# Mutational analysis of a nanobody against the probable cyclase OtaY

The target is the probable cyclase OtaY from Aspergillus niger.

Target sequence: MDLKSRAETFLTTIVNRRETASIEHYLHPDAQFKHNDLPSMSTAELLAFWPQVLDESPDFRVQILATIAEGLRVWVYSRVEGRLGKGVMDDVHMLEFDGNGLLIRSRGIQREVVEEMEK

Starting nanobody, numbered sequentially: QVQLVESGGGLVQAGGSLRLSCAASGSISSIFAIGWYRQAPGKQRELVAAILFSDRTEYGDFVKGRFTISRGNAKNTVYLQMNSLSVEDTAVYYCAAILLNFASSDDGYWGQGTQVTVSS

This is the structural model for those sequences.
């Protein structure tokens, strides 16, 4: 299983192609996502809320810049535009899949892309 | 853009109660959760309570049933009822609007904070 391609296809499918019906094919149904001090999120909550994210962010786009994989872990570096209330962002999505290619854990870091300081 | 305005902080004696309010305005339809966080001097910010778009609630372990988060009649207002306060609850309390970032919720907007001081 080519998890690099699977991770890239997942991100571009849910953002660029805006295909909400395809999301559950990538996610373990019992997954729980917990990132530091943020509230937990389940697969069901993600599926229920994602259509509204798309509706409110018509210009939401992701560009894959680099992808690195080792075993069941895939880190995808991407550039994100058009997210409501955000400027251009650089994201790293740290994805972990199970043996069947379903996402069981994810974390992300992001930062706003600012103008270069040239002087 | 989302603006958050906290109110209700102040000085209270141990064993007392306070009610914090958070009013969100602006582009609120993409908010996955609204939560309360706190930070005491020299400590990391920690989750106190959150209420999701589904009205499911989550509490930090230290809350131990003393605090209750609720949504007001206007869905953009959230309350934190804090009972049985102790000196360990002294902190700046922040309201946060949490956005969904794919399979994580690590993005958001923050209020300016409101001080809660519990005296013994």
């Amino acid at each position: 299983m080519d998890l690099k391609s699977r991770a890239e296809t997942f991100l571009t499918t849910i953002v660029n192609r805006r295909e909400t019906a395809s999301i559950e094919h990538y996610l373990h149904p019992d997954a729980q996502f917990k990132h530091n001090d943020l509230p937990s999120m389940s697969t069901a909550e993600l599926l229920a809320f994602w259509p509204q994210v798309l509706d409110e962010s018509p210009d939401f786009r992701v560009q894959i810049l680099a992808t690195i994989a080792e075993g069941l872990r895939v880190w995808v570096y991407s550039r994100v535009e058009g997210r409501l209330g955000k400027g251009v962002m650089d994201d790293v999505h740290m994805l972990e899949f199970d043996g069947n290619g379903l996402l069981i854990r994810s974390r992300g870091i992001q930062r706003e892309v600012v103008e270069e300081m040239e002087k | 853009q989302v603006q958050l305005v906290e109110s209700g902080g102040g000085l209270v004696q141990a064993g007392g109660s306070l009610r914090l309010s958070c009013a969100a305005s602006g582009s609120i339809s993409s908010i996955f959760a609204i939560g309360w966080y706190r930070q005491a001097p020299g400590k990391q910010r920690e989750l106190v309570a959150a209420i999701l778009f589904s009205d499911r609630t989550e509490y930090g372990d230290f809350v131990k049933g003393r605090f209750t988060i609720s949504r007001g009649n206007a869905k953009n207002t959230v309350y934190l009822q804090m009972n049985s306060l102790s000196v360990e609850d002294t902190a700046v309390y922040y309201c946060a609007a949490i956005l969904l970032n794919f399979a994580s919720s690590d993005d958001g907007y923050w209020g300016q904070g409101t001080q809660v001081t519990v005296s013994s």

All structures and effects on binding described here are computed predictions, and none has been tested by experiment.

## 1. Variant F102M

If the binder takes on F102M in CDR3, its engagement with the target is predicted to be impaired. F102 rests against target L11, I14, W50 and H93, whereas methionine gives up these contacts for a backbone hydrogen bond to target R83. The whole binder also shifts, so the lost ring contacts may not be the only cause. The starting design is retained.

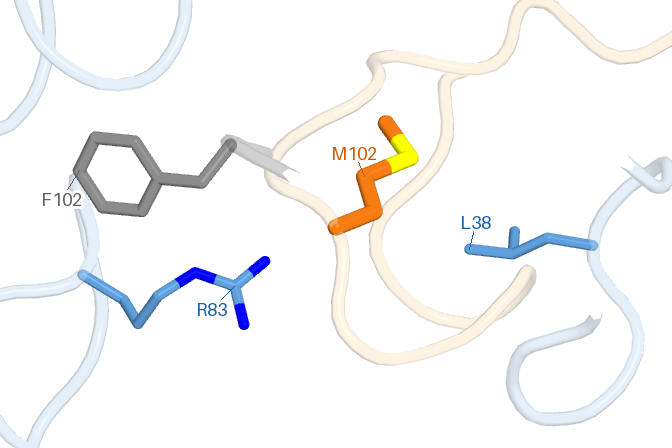
F102M near target L38 and R83, with the old binder overlaid on the new pose, the old side chain in gray, the new in orange and target residues in blue. Each close-up shows one of several predicted models, with close polar atoms joined by dashes; the text counts only contacts that most of the models share.

## 2. Variant S105W

The binder with S105W in CDR3 is predicted to match the starting design. Serine lies against target L38, while tryptophan contacts and hydrogen-bonds to target D37 in a shifted pose. Binder Y37 loses its own hold on D37, suggesting an even exchange, and the mutation is not kept.

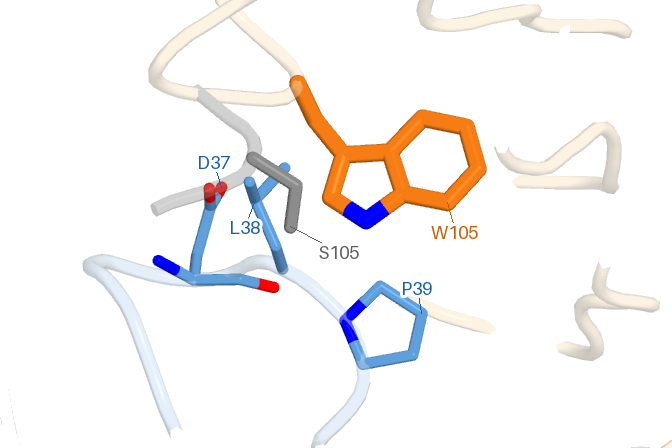
S105W near target D37, L38 and P39, with the old binder overlaid on the new pose.

## 3. Variant A103V

Once A103V is introduced into CDR3, the modeled interaction strengthens. Valine keeps alanine's backbone hydrogen bond to target S106 and adds packing against target F10, L103 and S106. Its extra methyl groups probably fill a largely hydrophobic space that alanine leaves open. A103V is carried forward.

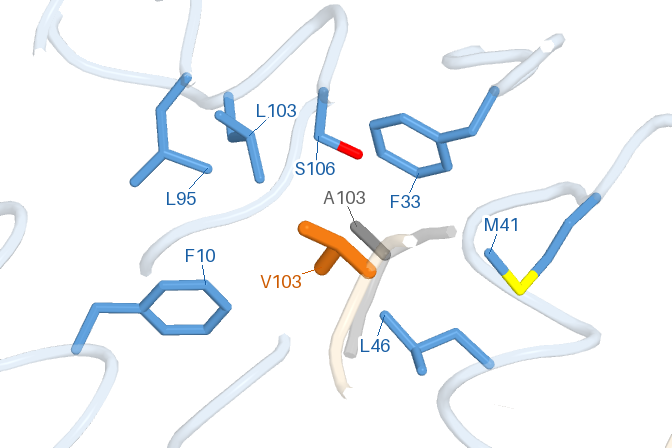
A103V among target F10, L46, L103 and S106.

## 4. Variant D106E

With D106E in CDR3, the binder is expected to bind much as before. Aspartate only grazes target H35, L38 and Q110, while the longer glutamate forms a salt bridge with target K86 and a hydrogen bond to Q110. A salt bridge between binder R45 and target D37 disappears, perhaps offsetting the gain. Aspartate stays in place.

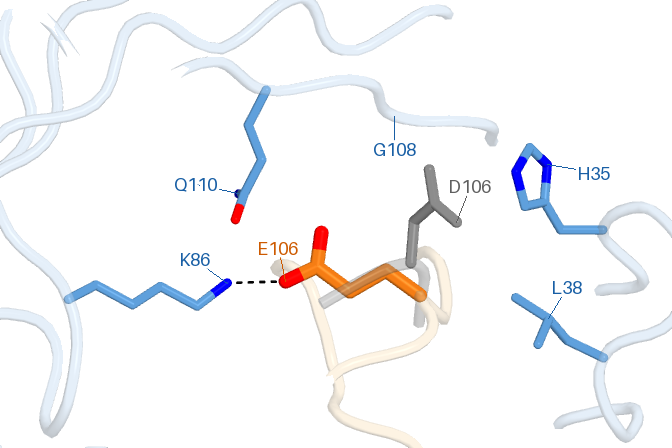
D106E near target H35, L38, K86 and Q110.

## 5. Variant F102G

If the binder takes on F102G, its predicted engagement is essentially preserved. The ring contacts target F10, L11, I14, V15, W50 and H93, a mostly hydrophobic pocket that glycine scarcely reaches. Binder N101 gains a hydrogen bond to target D91 but loses one to Q110, and the contacts do not explain why removing the ring costs so little. F102 is retained.

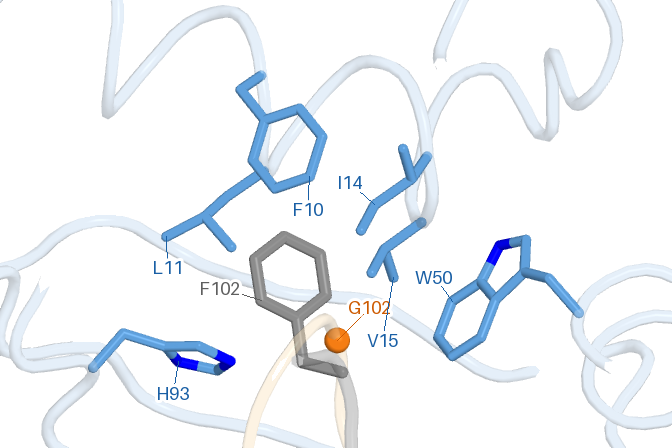
F102G beside target F10, L11, I14, V15, W50 and H93.

## 6. Variant S104M

The binder with S104M in CDR3 is computed to match the best design so far. Serine makes little contact, whereas methionine lies along target H35, L38, P39 and M41 and forms a backbone hydrogen bond to H35. Hydrogen bonds from binder L100 to target R83 and from binder N101 to target Q110 are lost, which may cancel the added packing. The mutation is set aside.

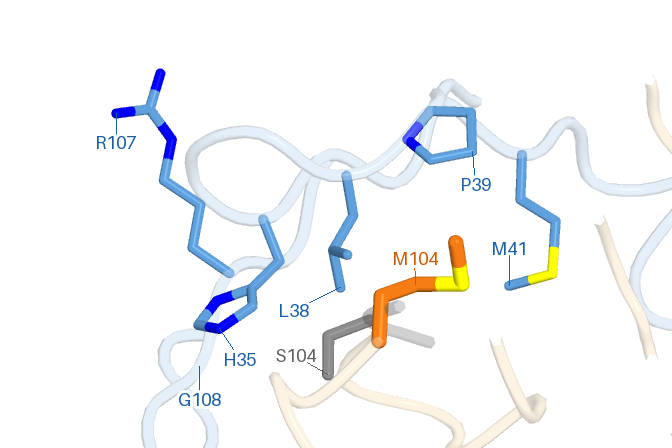
S104M near target H35, L38, P39 and M41.

## 7. Variant F53I

Once F53I is introduced into CDR2, the predicted interaction weakens. Phenylalanine spans E45, A48 and F49 on a target helix, but isoleucine reaches only F49, and binder F32 also loses contact with target M41 and E45. A broad, flat ring appears to cover this surface better than a smaller branched chain, and F53 stays.

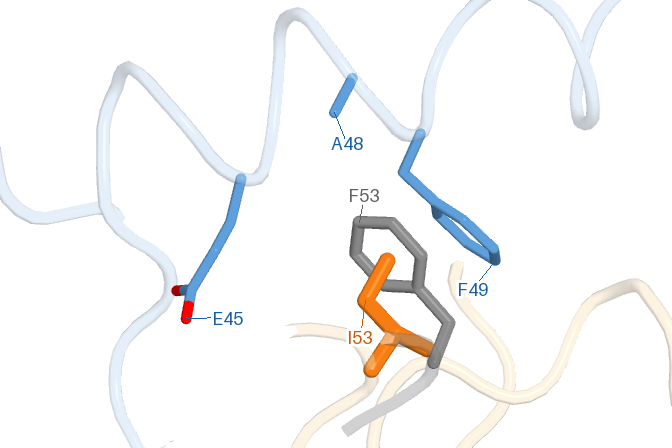
F53I beside target E45, A48 and F49.

## 8. Variant D106W

With D106W, the binder is expected to hold the target about as firmly as before. Tryptophan settles against target H35, L38 and M41, where aspartate makes glancing contact at most. Binder A50 meanwhile leaves target P39, and binder E58 loses a hydrogen bond to target S40, so the extra bulk may merely redistribute contact. The best design so far still carries only A103V.

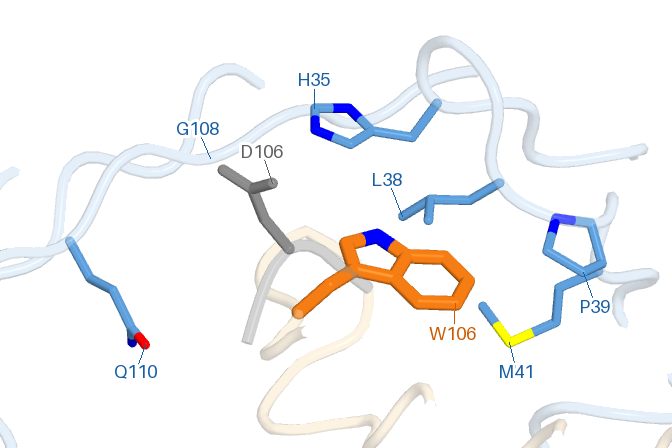
D106W near target H35, L38, M41 and Q110.

## 9. Variant S105T

If the binder takes on S105T, its engagement is predicted to be slightly enhanced. Both residues rest against target L38, but binder F102 now leaves target F10 and reaches F60, V62 and V80. The branched threonine may act indirectly, shaping CDR3 so that the ring sits differently in its pocket. S105T is carried forward with A103V.

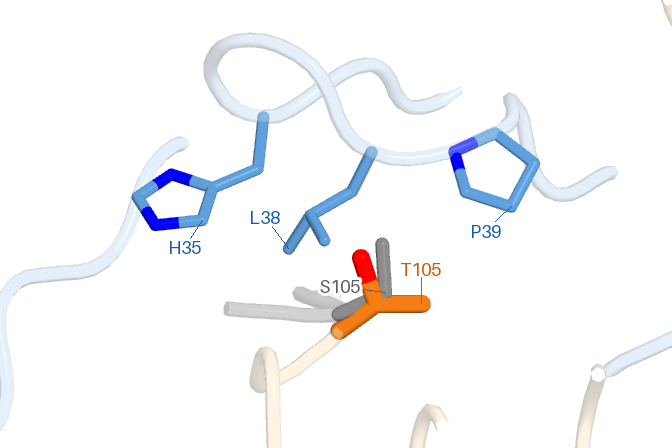
S105T beside target H35, L38 and P39.

## 10. Variant F102W

The binder with F102W is predicted to perform on a par with the best design so far. Like phenylalanine, tryptophan contacts target L11, V15, F60, V62, V80 and H93. The pocket seems to admit the larger ring without rewarding it, and the mutation is not adopted.

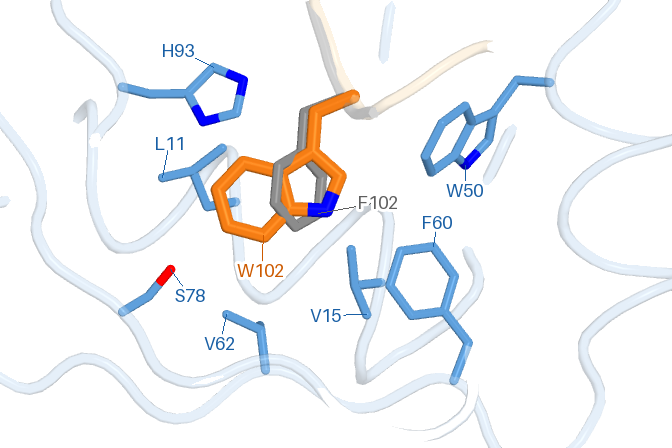
F102W among target L11, V15, F60, V62 and H93.

## 11. Variant F102Y

Once F102Y is introduced, the modeled interaction persists at about the same strength. Tyrosine keeps the contacts with target L11, V15, F60, V62 and H93, loses V80, and shows no hydrogen bond to the target from its hydroxyl. The shared aromatic ring probably accounts for the similar outcome. Phenylalanine remains.

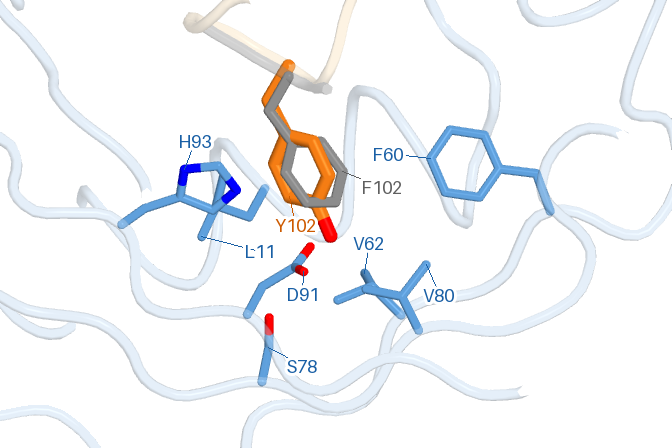
F102Y among target L11, F60, V62, V80 and H93.

## 12. Variant E58Y

With E58Y in CDR2, the binder is expected to bind about as avidly as before. Tyrosine keeps the contact with target P39 but forfeits glutamate's salt bridge to K34 and hydrogen bonds to S40. The binder repositions, and new hydrogen bonds from its S30 to target E56 may partly compensate. E58 is retained.

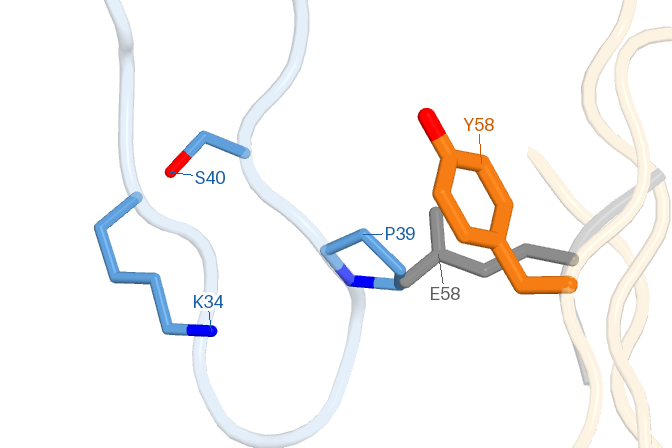
E58Y beside target K34, P39 and S40.

## 13. Variant F102G in the presence of T105

If the binder now takes on F102G, its engagement is predicted to suffer. Glycine abandons the ring's contacts with target L11, V15, F60, V62 and V80 and only skims H93, while binder V103 loses target L27 and L103. The same mutation is neutral in variant 5, which lacks S105T, suggesting that the ring matters more once it is seated toward F60 and V62. The mutation is rejected.

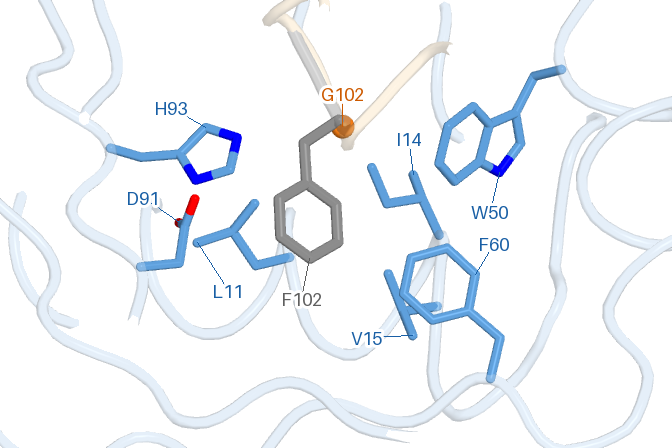
F102G near target L11, V15, W50, F60 and H93.

## 14. Variant I98W

The binder with I98W in CDR3 is predicted to slightly underperform the best design so far. Isoleucine touches target L38 and P39, but tryptophan touches only P39. Binder L100 also loses target V53, and binder F102 loses target V62, so the bulky ring may disturb the seating of the loop. I98 stays.

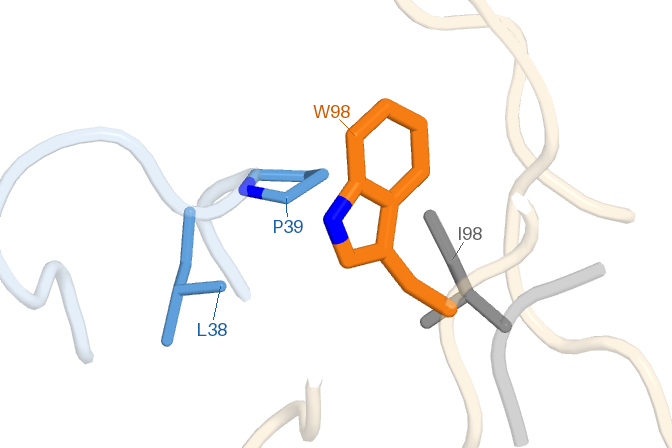
I98W beside target L38 and P39.

## 15. Variant D106E in the presence of T105

Once D106E is introduced into this background, the predicted interaction strengthens. Aspartate already forms a salt bridge with target K86 here, but glutamate pairs with both R83 and K86 and hydrogen-bonds to Q110. Its longer reach probably suits this positively charged loop, and the bridge to R83, absent in variant 4, may explain the different outcome. D106E is kept.

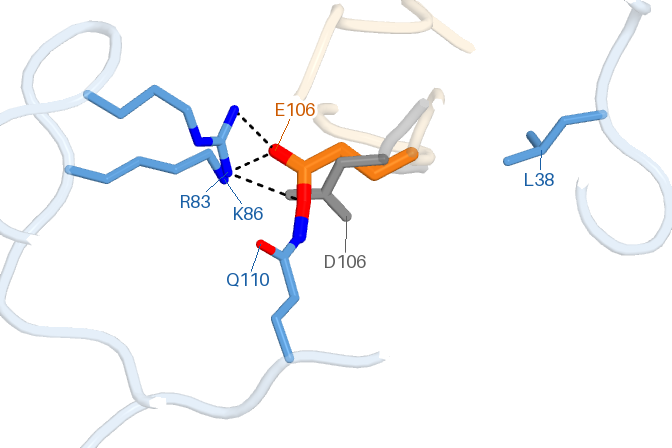
D106E near target R83, K86 and Q110.

## The resulting design

The best design overall combines A103V, S105T and D106E. It is predicted to bind far better than the starting nanobody, and its interface is modeled with confidence.

Final sequence: QVQLVESGGGLVQAGGSLRLSCAASGSISSIFAIGWYRQAPGKQRELVAAILFSDRTEYGDFVKGRFTISRGNAKNTVYLQMNSLSVEDTAVYYCAAILLNFVSTEDGYWGQGTQVTVSS

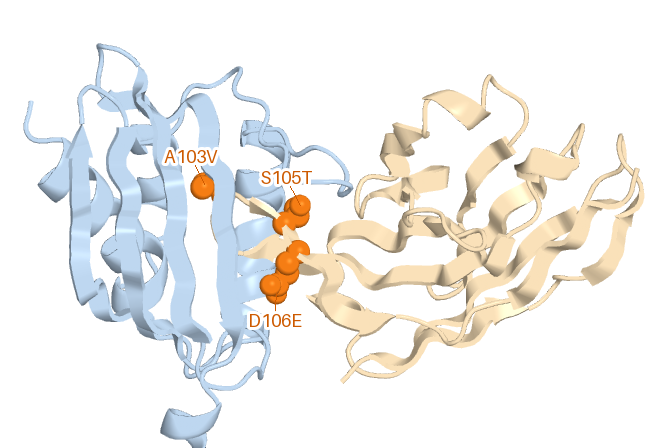
The final complex, with the target in pale blue, the binder in pale orange and the side chains introduced by A103V, S105T and D106E as orange spheres.

## What the predictions favor against OtaY

The predictions favor a CDR3 that combines hydrophobic packing with a well-placed negative charge. Binder position 103 prefers valine to alanine against target F10 and L103, and position 105 slightly prefers threonine to serine. With that threonine present, position 102 calls for an aromatic ring in the pocket lined by target L11, V15, F60 and V62, and position 106 for a glutamate that reaches target R83 and K86. In CDR2, phenylalanine is favored at position 53, against the target helix. Binder F32, R56 and L100 also contribute contacts, although no variant tests them.

The mutations to avoid are isoleucine at 53, tryptophan at 98, and methionine or glycine at 102, each predicted to weaken binding in at least one background. Extra bulk at 104, 105 or 106 adds contacts without a predicted benefit. Because F102G and D106E both change outcome after S105T, a mutation that appears neutral deserves another test when its neighbors change.